Substitutions in a nanobody against human HARBI1

The target is the DDE Tnp4 domain of the human putative nuclease HARBI1.

Target sequence: VDCIHVAIKAPNAEDLSYVNRKGLHSLNCLMVCDIRGTLMTVETNWPGSLQDCAVLQQSSLSSQFEAGMHKDSWLLGDSSFFLRTWLMTPLHIPETPAEYRYNMAHSATHSVIEKTFRTLCSRFRCLDGSKGALQYSPEKSSHIILACCVLHN

Starting nanobody, numbered sequentially rather than by an antibody scheme: ELQLVESGGGLVQAGGSLTVSCAASGFDIILYTMGWSRQAPGKERELVAYINALGNTRYEDTVKGRFTISRDNAKNTLYLQMNSLKPEDTAMYYCARPDTFYPGRWYWGQGTQVTVSG

The two are predicted to dock like this:
Amino acid sequence: VDCIHVAIKAPNAEDLSYVNRKGLHSLNCLMVCDIRGTLMTVETNWPGSLQDCAVLQQSSLSSQFEAGMHKDSWLLGDSSFFLRTWLMTPLHIPETPAEYRYNMAHSATHSVIEKTFRTLCSRFRCLDGSKGALQYSPEKSSHIILACCVLHN
Amino acid sequence: ELQLVESGGGLVQAGGSLTVSCAASGFDIILYTMGWSRQAPGKERELVAYINALGNTRYEDTVKGRFTISRDNAKNTLYLQMNSLKPEDTAMYYCARPDTFYPGRWYWGQGTQVTVSG
């Protein structure tokens, strides 16, 4: 699991809910992929002002795991997320050889979604913030992001 | 204005089937993970089923294999097909969407009552 910010135009001059930590207007998109990089979950409607941990905590995905709807499954997340019984995160300060091996195994597995994001942004340049922002409302931008995710799969 | 309106509830005999619907307005259901919850008298509201934006579904264990969540994006309508109904399925059924601006808050409809006799 990880989040990616997709830049959008300011939807309203007074609305700061979409302003992220870099001062840019964005949607914070929550995504889950499998080991092959196939997207299993996409939530594109979170405003850019929400941090990744807040997005996950408030998501329907978190509610499903807490309700036991994903038995015998777990997620891997980066250090921006809080550890849960269903969510593995890196150790902040590994001290033993076993802890270093855990962090290496976690990073190797979690790298799949990082590669998936690079592939997604390379194939669908409109998602790459360095190429400018989507010039649409948050709702239309969400449709575009979802369509790109469907075409990726 | 965002609205969720459930319908299709009623009285049904044990072993029977019923489909409940949720008409959504003010947003496109394809963009959200949509869900059904239920609340039996004297009980806490519980999650029943979800369908995410990619069309993937998940079910609470006691309804798995009996209930099917689906959607018609053209009608902006969410469905729950309930088969092999049991008296313990008696509850008010609500469709739901998370509020993306107010953490922990959900948009709910008024609910539709399903009563299973026998």

All structures and binding effects here are computed predictions, and none has been measured.

The first mutant is p.Thr100Arg + p.Phe101His, both in CDR3, and its predicted affinity falls below that of the starting design, our initial reference. Thr100 hydrogen bonds to the backbone of target Asn45, whereas the longer, positively charged arginine reaches target Glu43 for a salt bridge and bonds to the Thr44 backbone. Phe101 lies against target Ser17, Tyr18 and Pro47; histidine lets go of Ser17 but hydrogen bonds to Tyr18. Meanwhile, binder Leu31 and Thr33 lose their hydrogen bonds to the target, which may outweigh the gains.

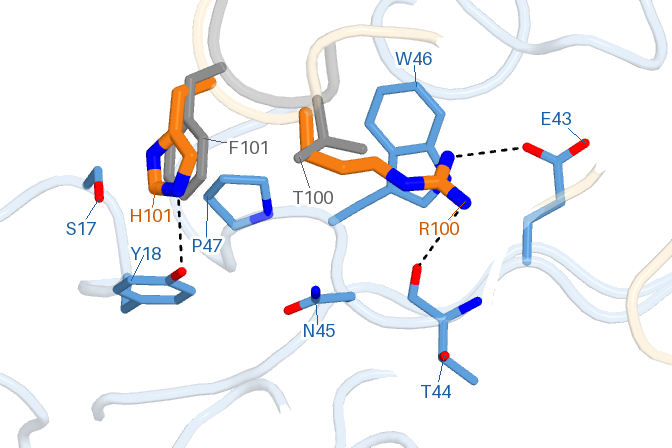
Here p.Thr100Arg + p.Phe101His is shown near target Tyr18, Glu43 and Asn45, with old side chains gray, new ones orange and target residues blue. Dashes in these pictures mark polar contacts in a single prediction; the discussion ignores those that don't recur across predictions.

Predicted binding by p.Ala53Ser + p.Thr100Arg + p.Phe101His trails that of the reference. In CDR2, Ser53 rests against target Leu146 just as alanine does. The CDR3 pair behaves much as before, and the same CDR1 hydrogen bonds disappear, so adding serine does not rescue it.

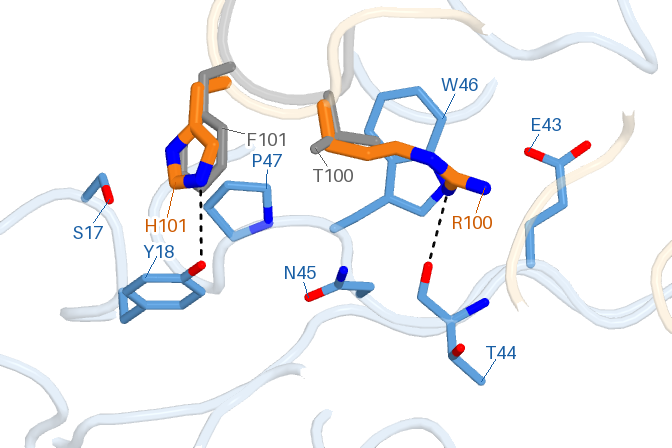
The p.Thr100Arg + p.Phe101His portion is shown with target Tyr18, Glu43, Thr44 and Trp46.

Next, p.Phe101His + p.Arg105Phe is predicted to leave affinity about level with the reference. His101 again trades some of phenylalanine's packing for a hydrogen bond to target Tyr18, apparently an even exchange. Neither arginine nor phenylalanine at CDR3 position 105 keeps in contact with the target.

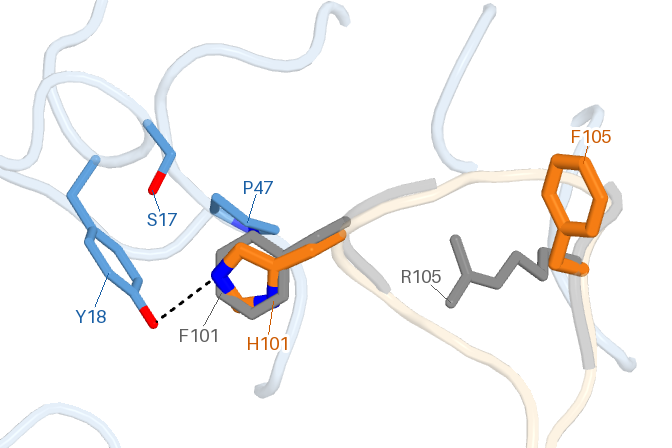
This view shows p.Phe101His + p.Arg105Phe with target Ser17, Tyr18 and Pro47.

With p.Ala53Thr + p.Arg58Asn + p.Phe101His + p.Arg105Phe in place, the nanobody is expected to bind about as well as the reference. Thr53 stays against target Leu146 and adds a hydrogen bond to the Val42 backbone. In CDR2, Asn58 keeps arginine's hydrogen bond to target His70 and also bonds to Gln64 and the Met69 backbone. Polar groups must shed water to pair up, which could be why these additions bring no clear gain.

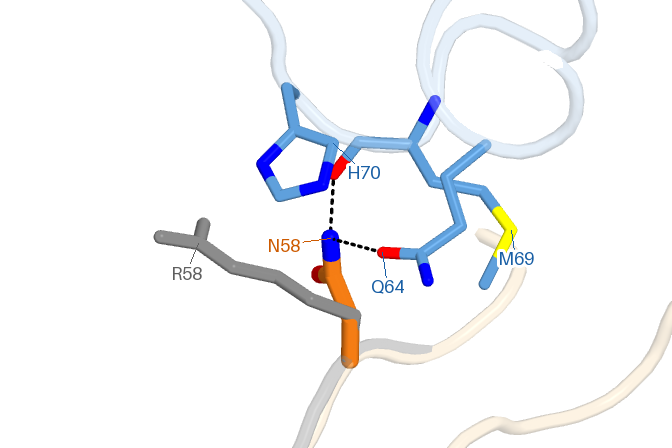
The p.Arg58Asn substitution is shown beside target Gln64, Met69 and His70.

What p.Arg58Gly + p.Thr100Arg + p.Phe101His does is boost predicted binding slightly, making it the new reference. Gly58 gives up arginine's hold on target His70 and only grazes Met69, while binder Arg100 and His101 engage target Glu43 and Tyr18, respectively. Only Gly58 separates this from the first mutant, so glycine helps in this background. Perhaps removing a bulky side chain lets the nanobody settle more comfortably with Arg100 present.

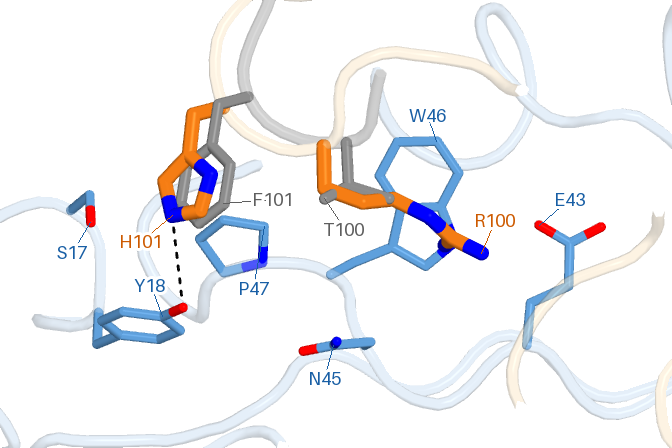
The p.Thr100Arg + p.Phe101His pair appears with target Tyr18, Glu43, Asn45 and Trp46.

For p.Asn52Ile + p.Arg100Phe + p.Pro103Tyr + p.Gly104His, predicted affinity drops sharply. In the reference, CDR2's Asn52 hydrogen bonds to the backbone of target Met40, Arg100 pairs with target Glu43, and Pro103 and Gly104 meet target Gln58. The substitutions remove polar groups and put bulky rings into a compact stretch of CDR3. The mutant cannot be placed reliably on the target, so its contacts are unknown and no single substitution can be blamed.

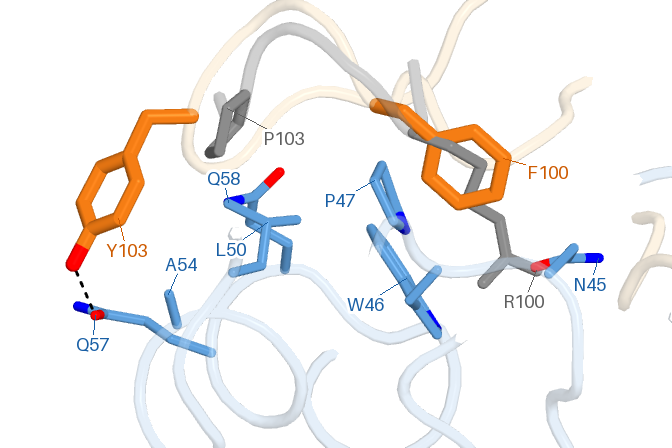
The p.Arg100Phe + p.Pro103Tyr portion is drawn with target Asn45, Trp46, Leu50 and Gln58.

Modelled binding by p.Asn52Thr + p.Ala53Phe falls far behind that of the reference. Again there is no trustworthy bound structure. Threonine may be too short to reproduce Asn52's bond to target Met40, or phenylalanine too large for Ala53's spot against target Leu146, or both.

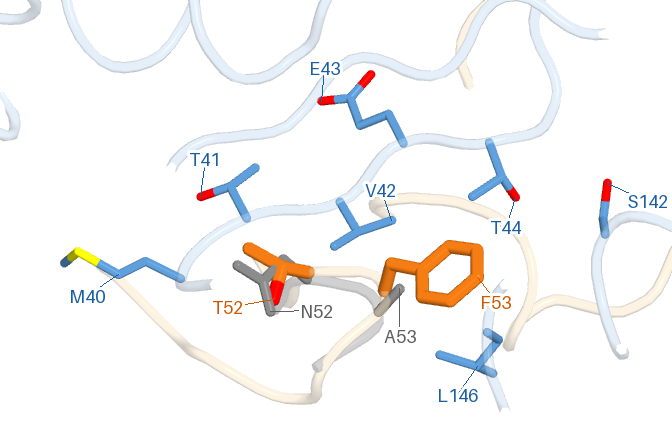
Here p.Asn52Thr + p.Ala53Phe is drawn with target Met40, Val42 and Leu146.

Compared with the reference, p.Asn52Asp + p.Gly58Arg + p.Arg100Thr + p.His101Gly is predicted to reduce affinity greatly. Aspartate resembles asparagine in shape but is charged and lacks its donor amide, and Asp52 loses the bond to the target's Met40 backbone. Gly101 gives up histidine's contacts with target Tyr18 and Pro47. The other two substitutions restore starting residues, regaining target His70 and dropping the salt bridge to Glu43.

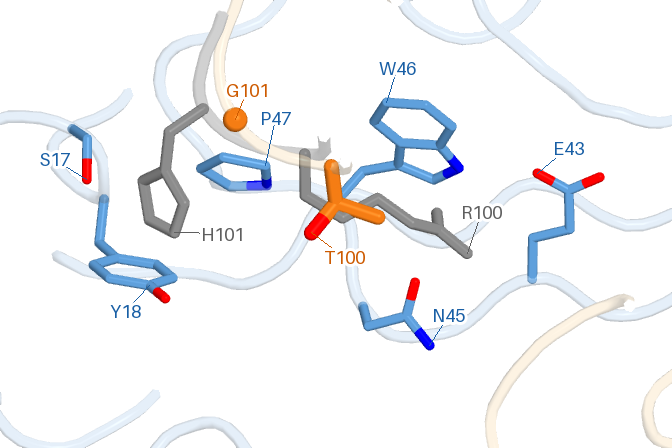
The p.Arg100Thr + p.His101Gly portion is shown with target Tyr18, Glu43, Asn45 and Pro47.

Carrying p.Ala53Ser + p.Tyr102Arg, the nanobody is expected to bind much as the reference does. Serine keeps alanine's contact with target Leu146, consistent with room for a small side chain there. CDR3 position 102 has no lasting partner on the target either before or after.

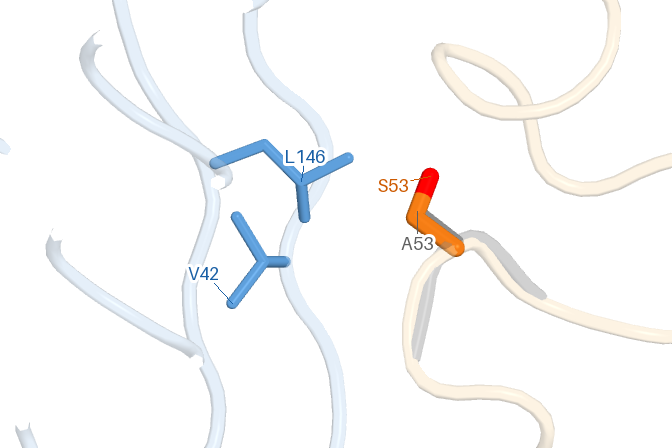
The p.Ala53Ser substitution sits beside target Val42 and Leu146.

The effect of p.Tyr32Thr + p.Tyr50Gln + p.Asn56Tyr + p.Arg100Phe is to reduce predicted binding slightly. Shortening Tyr32 in CDR1 nearly removes its contact with target Asn45. In CDR2, Gln50 exchanges tyrosine's packing against target Met69 and His70 for hydrogen bonds to Ser63 and Gln64, while Tyr56 touches target Met40 without asparagine's backbone bond. Phe100 still lies against target Asn45 and Trp46 but cannot form a salt bridge. New contacts may partly offset the losses.

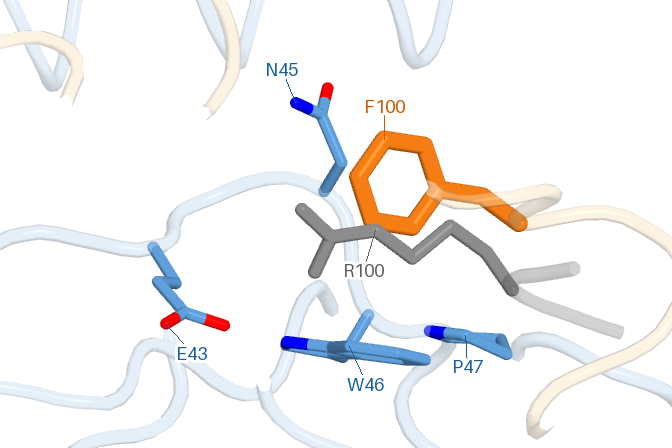
The p.Arg100Phe substitution is shown with target Glu43, Asn45 and Trp46.

With p.Gly58Arg + p.Arg100Thr, predicted affinity increases slightly. Arg58 recovers its hydrogen bond to target His70, and Thr100 swaps the salt bridge for a bond to the target's Asn45 backbone. This becomes the reference, differing from the start only by p.Phe101His. The same two reversions accompanied p.Asn52Asp + p.His101Gly earlier, so that large loss traces to one or both of those substitutions.

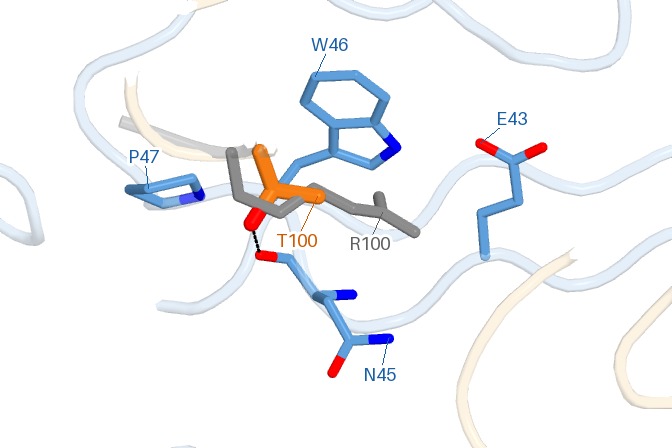
The p.Arg100Thr substitution appears beside target Glu43, Asn45 and Trp46.

Computed binding by p.Arg58Gly + p.Thr100Arg + p.Tyr102Arg + p.Trp106His surpasses that of the reference, and all four substitutions are carried forward. Gly58 releases target His70, which binder Tyr50 now contacts. Arg100 pairs with target Glu43 and hydrogen bonds to Asn45. Arg102 makes no persistent contact, and His106 in CDR3 loses tryptophan's faint touch on target Ser60 and Ser63. Only Arg102 and His106 distinguish this from the earlier Gly58 reference, so direct contacts do not readily explain the gain.

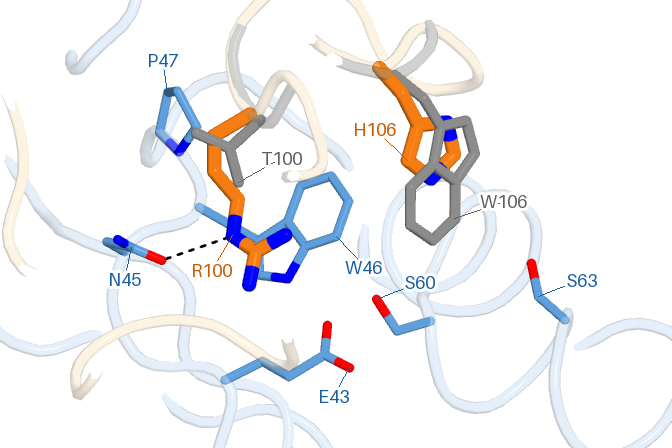
The p.Thr100Arg + p.Trp106His portion is drawn with target Glu43, Asn45, Ser60 and Ser63.

Against this reference, p.Tyr32Val + p.Pro103Ala + p.Gly104Gln is predicted to lower affinity slightly. Val32 still touches target Asn45 but has no hydroxyl to bond with it. Ala103 loses proline's packing against target Trp46, Leu50 and Gln58, and Gln104 loses glycine's backbone bond to that same Gln58. The binder's Arg100 salt bridge also goes, suggesting that proline and glycine help shape the whole loop.

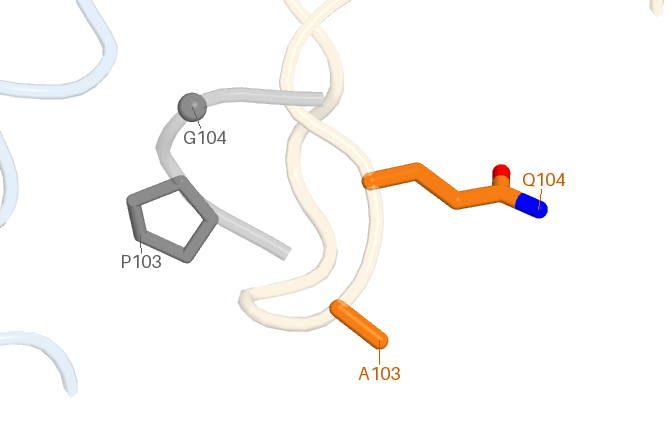
The p.Pro103Ala + p.Gly104Gln portion is shown with the reference nanobody laid onto the mutant's pose.

With p.Tyr50Ser + p.Asn52Leu + p.Arg100Tyr in place, the nanobody is expected to bind far worse. Ser50 hydrogen bonds to target Gln64 but no longer reaches Met69 or His70. Leu52 leans on target Thr41 and Gln64 instead of bonding to the Met40 backbone, and Tyr100 forfeits the salt bridge. An earlier mutant lost both Tyr50 and Arg100 at little cost, which makes position 52 the leading suspect.

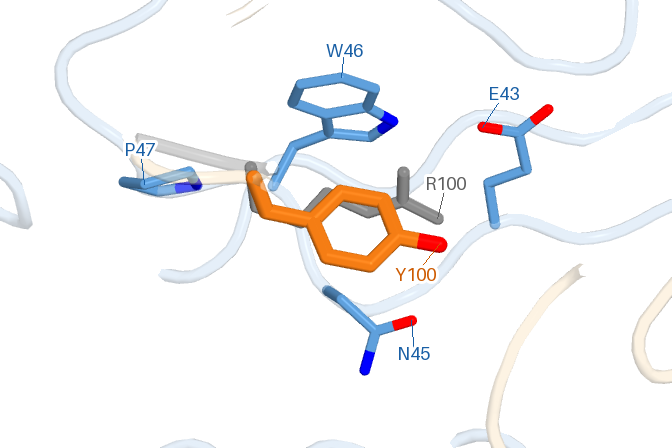
The p.Arg100Tyr substitution is drawn with target Glu43, Asn45 and Trp46.

What p.Arg100Thr + p.His106Trp does, basically, is leave predicted binding as it is. Threonine gives up target Glu43 but bonds to the Asn45 backbone and stays against Trp46, while Trp106 just brushes target Ser63. Binder Thr33 picks up a hydrogen bond to target Glu43, possibly compensating for the salt bridge.

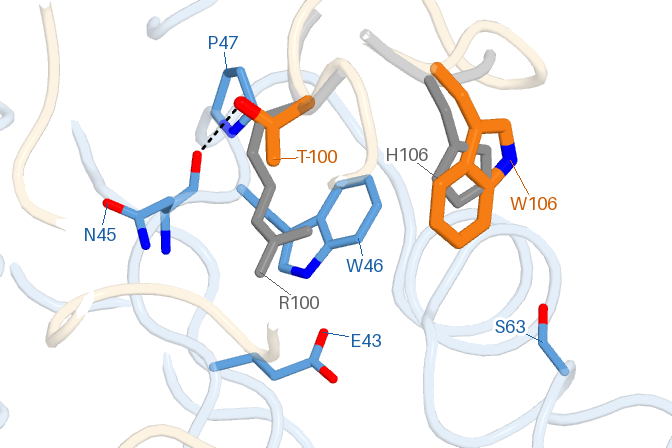
Here p.Arg100Thr + p.His106Trp appears with target Glu43, Asn45, Trp46 and Ser63.

The predicted affinity of p.Gly58Arg + p.Arg100Thr + p.His101Phe + p.Arg105Leu is roughly maintained. Arg58 regains target His70, Thr100 trades the salt bridge for the target's Asn45 backbone, and Phe101 replaces the hydrogen bond to target Tyr18 with packing that extends to Ser17. Leu105, like arginine, finds no steady partner. These look like comparable ways of covering the same surface.

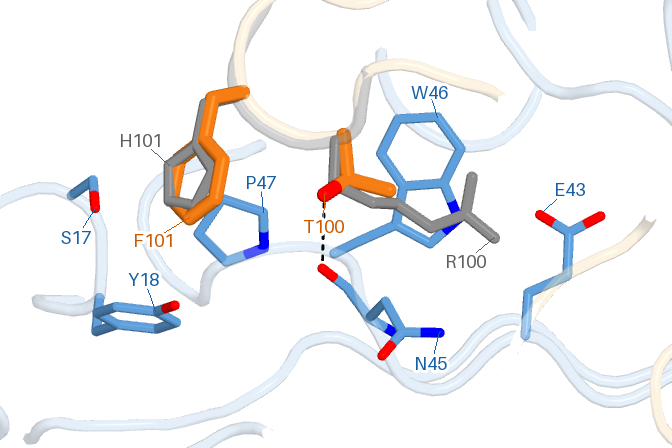
The p.Arg100Thr + p.His101Phe portion is shown with target Ser17, Tyr18, Asn45 and Pro47.

Modelled binding by p.Ala53Ser + p.Arg100Thr + p.His106Phe resembles that of the reference, which stays in place. Ser53 keeps the contact with target Leu146, Thr100 again bonds to the target's Asn45 backbone in place of the salt bridge, and Phe106 merely skims target Ser60 and Ser63.

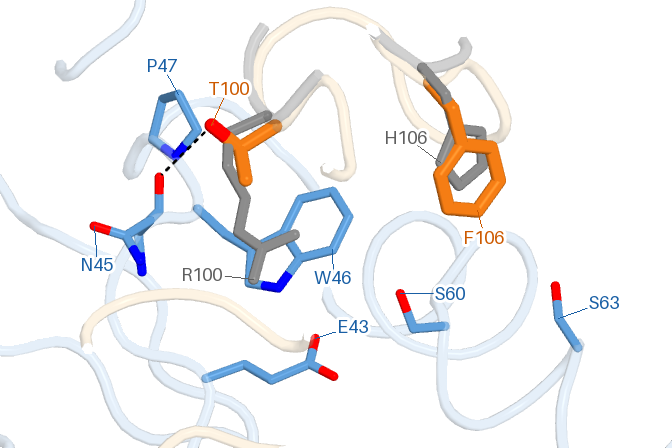
The p.Arg100Thr + p.His106Phe portion appears with target Glu43, Asn45, Ser60 and Ser63.

The best design overall is therefore p.Arg58Gly + p.Thr100Arg + p.Phe101His + p.Tyr102Arg + p.Trp106His. It is predicted to bind far better than the start, and its interface is modelled with confidence.

Final sequence: ELQLVESGGGLVQAGGSLTVSCAASGFDIILYTMGWSRQAPGKERELVAYINALGNTGYEDTVKGRFTISRDNAKNTLYLQMNSLKPEDTAMYYCARPDRHRPGRHYWGQGTQVTVSG

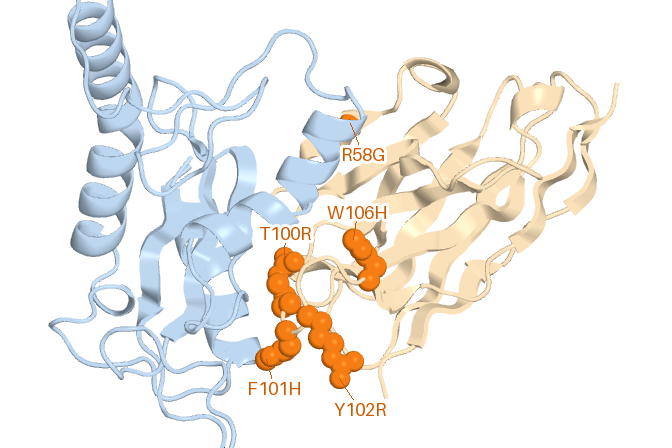
The whole final complex is shown with the target pale blue, the nanobody pale orange and side chains that differ from the start as orange spheres.

For this target, the predictions favor a CDR2 that grips the strand around target Met40, with binder Asn52 and Asn56 hydrogen bonding to its backbone and Leu54 packed alongside. Keep the amide at 52: every mutant replacing it fares far worse, although each carries other substitutions too. Keep binder position 53 small, as alanine, serine or threonine, and be wary of a ring there.

In CDR3, the predictions favor a residue at 100 that packs against target Asn45 and Trp46 while making a polar contact. Arginine and threonine both serve, with arginine doing better beside Gly58 than Arg58, whereas aromatics at 100 appear only in mutants predicted to bind worse. Position 101 suits a histidine or phenylalanine ring against target Tyr18 and Pro47. Binder Pro103 and Gly104 are best retained, while 102, 105 and 106 tolerate variety.

Binder Tyr32 and Tyr50 also look worth keeping, on the evidence of combined substitutions. The models further place binder Asp28, Ile30 and Leu31 on the target helix bearing His143 and Leu146, and pair binder Asp61 with target Lys71, but no mutant tests how much those contacts matter.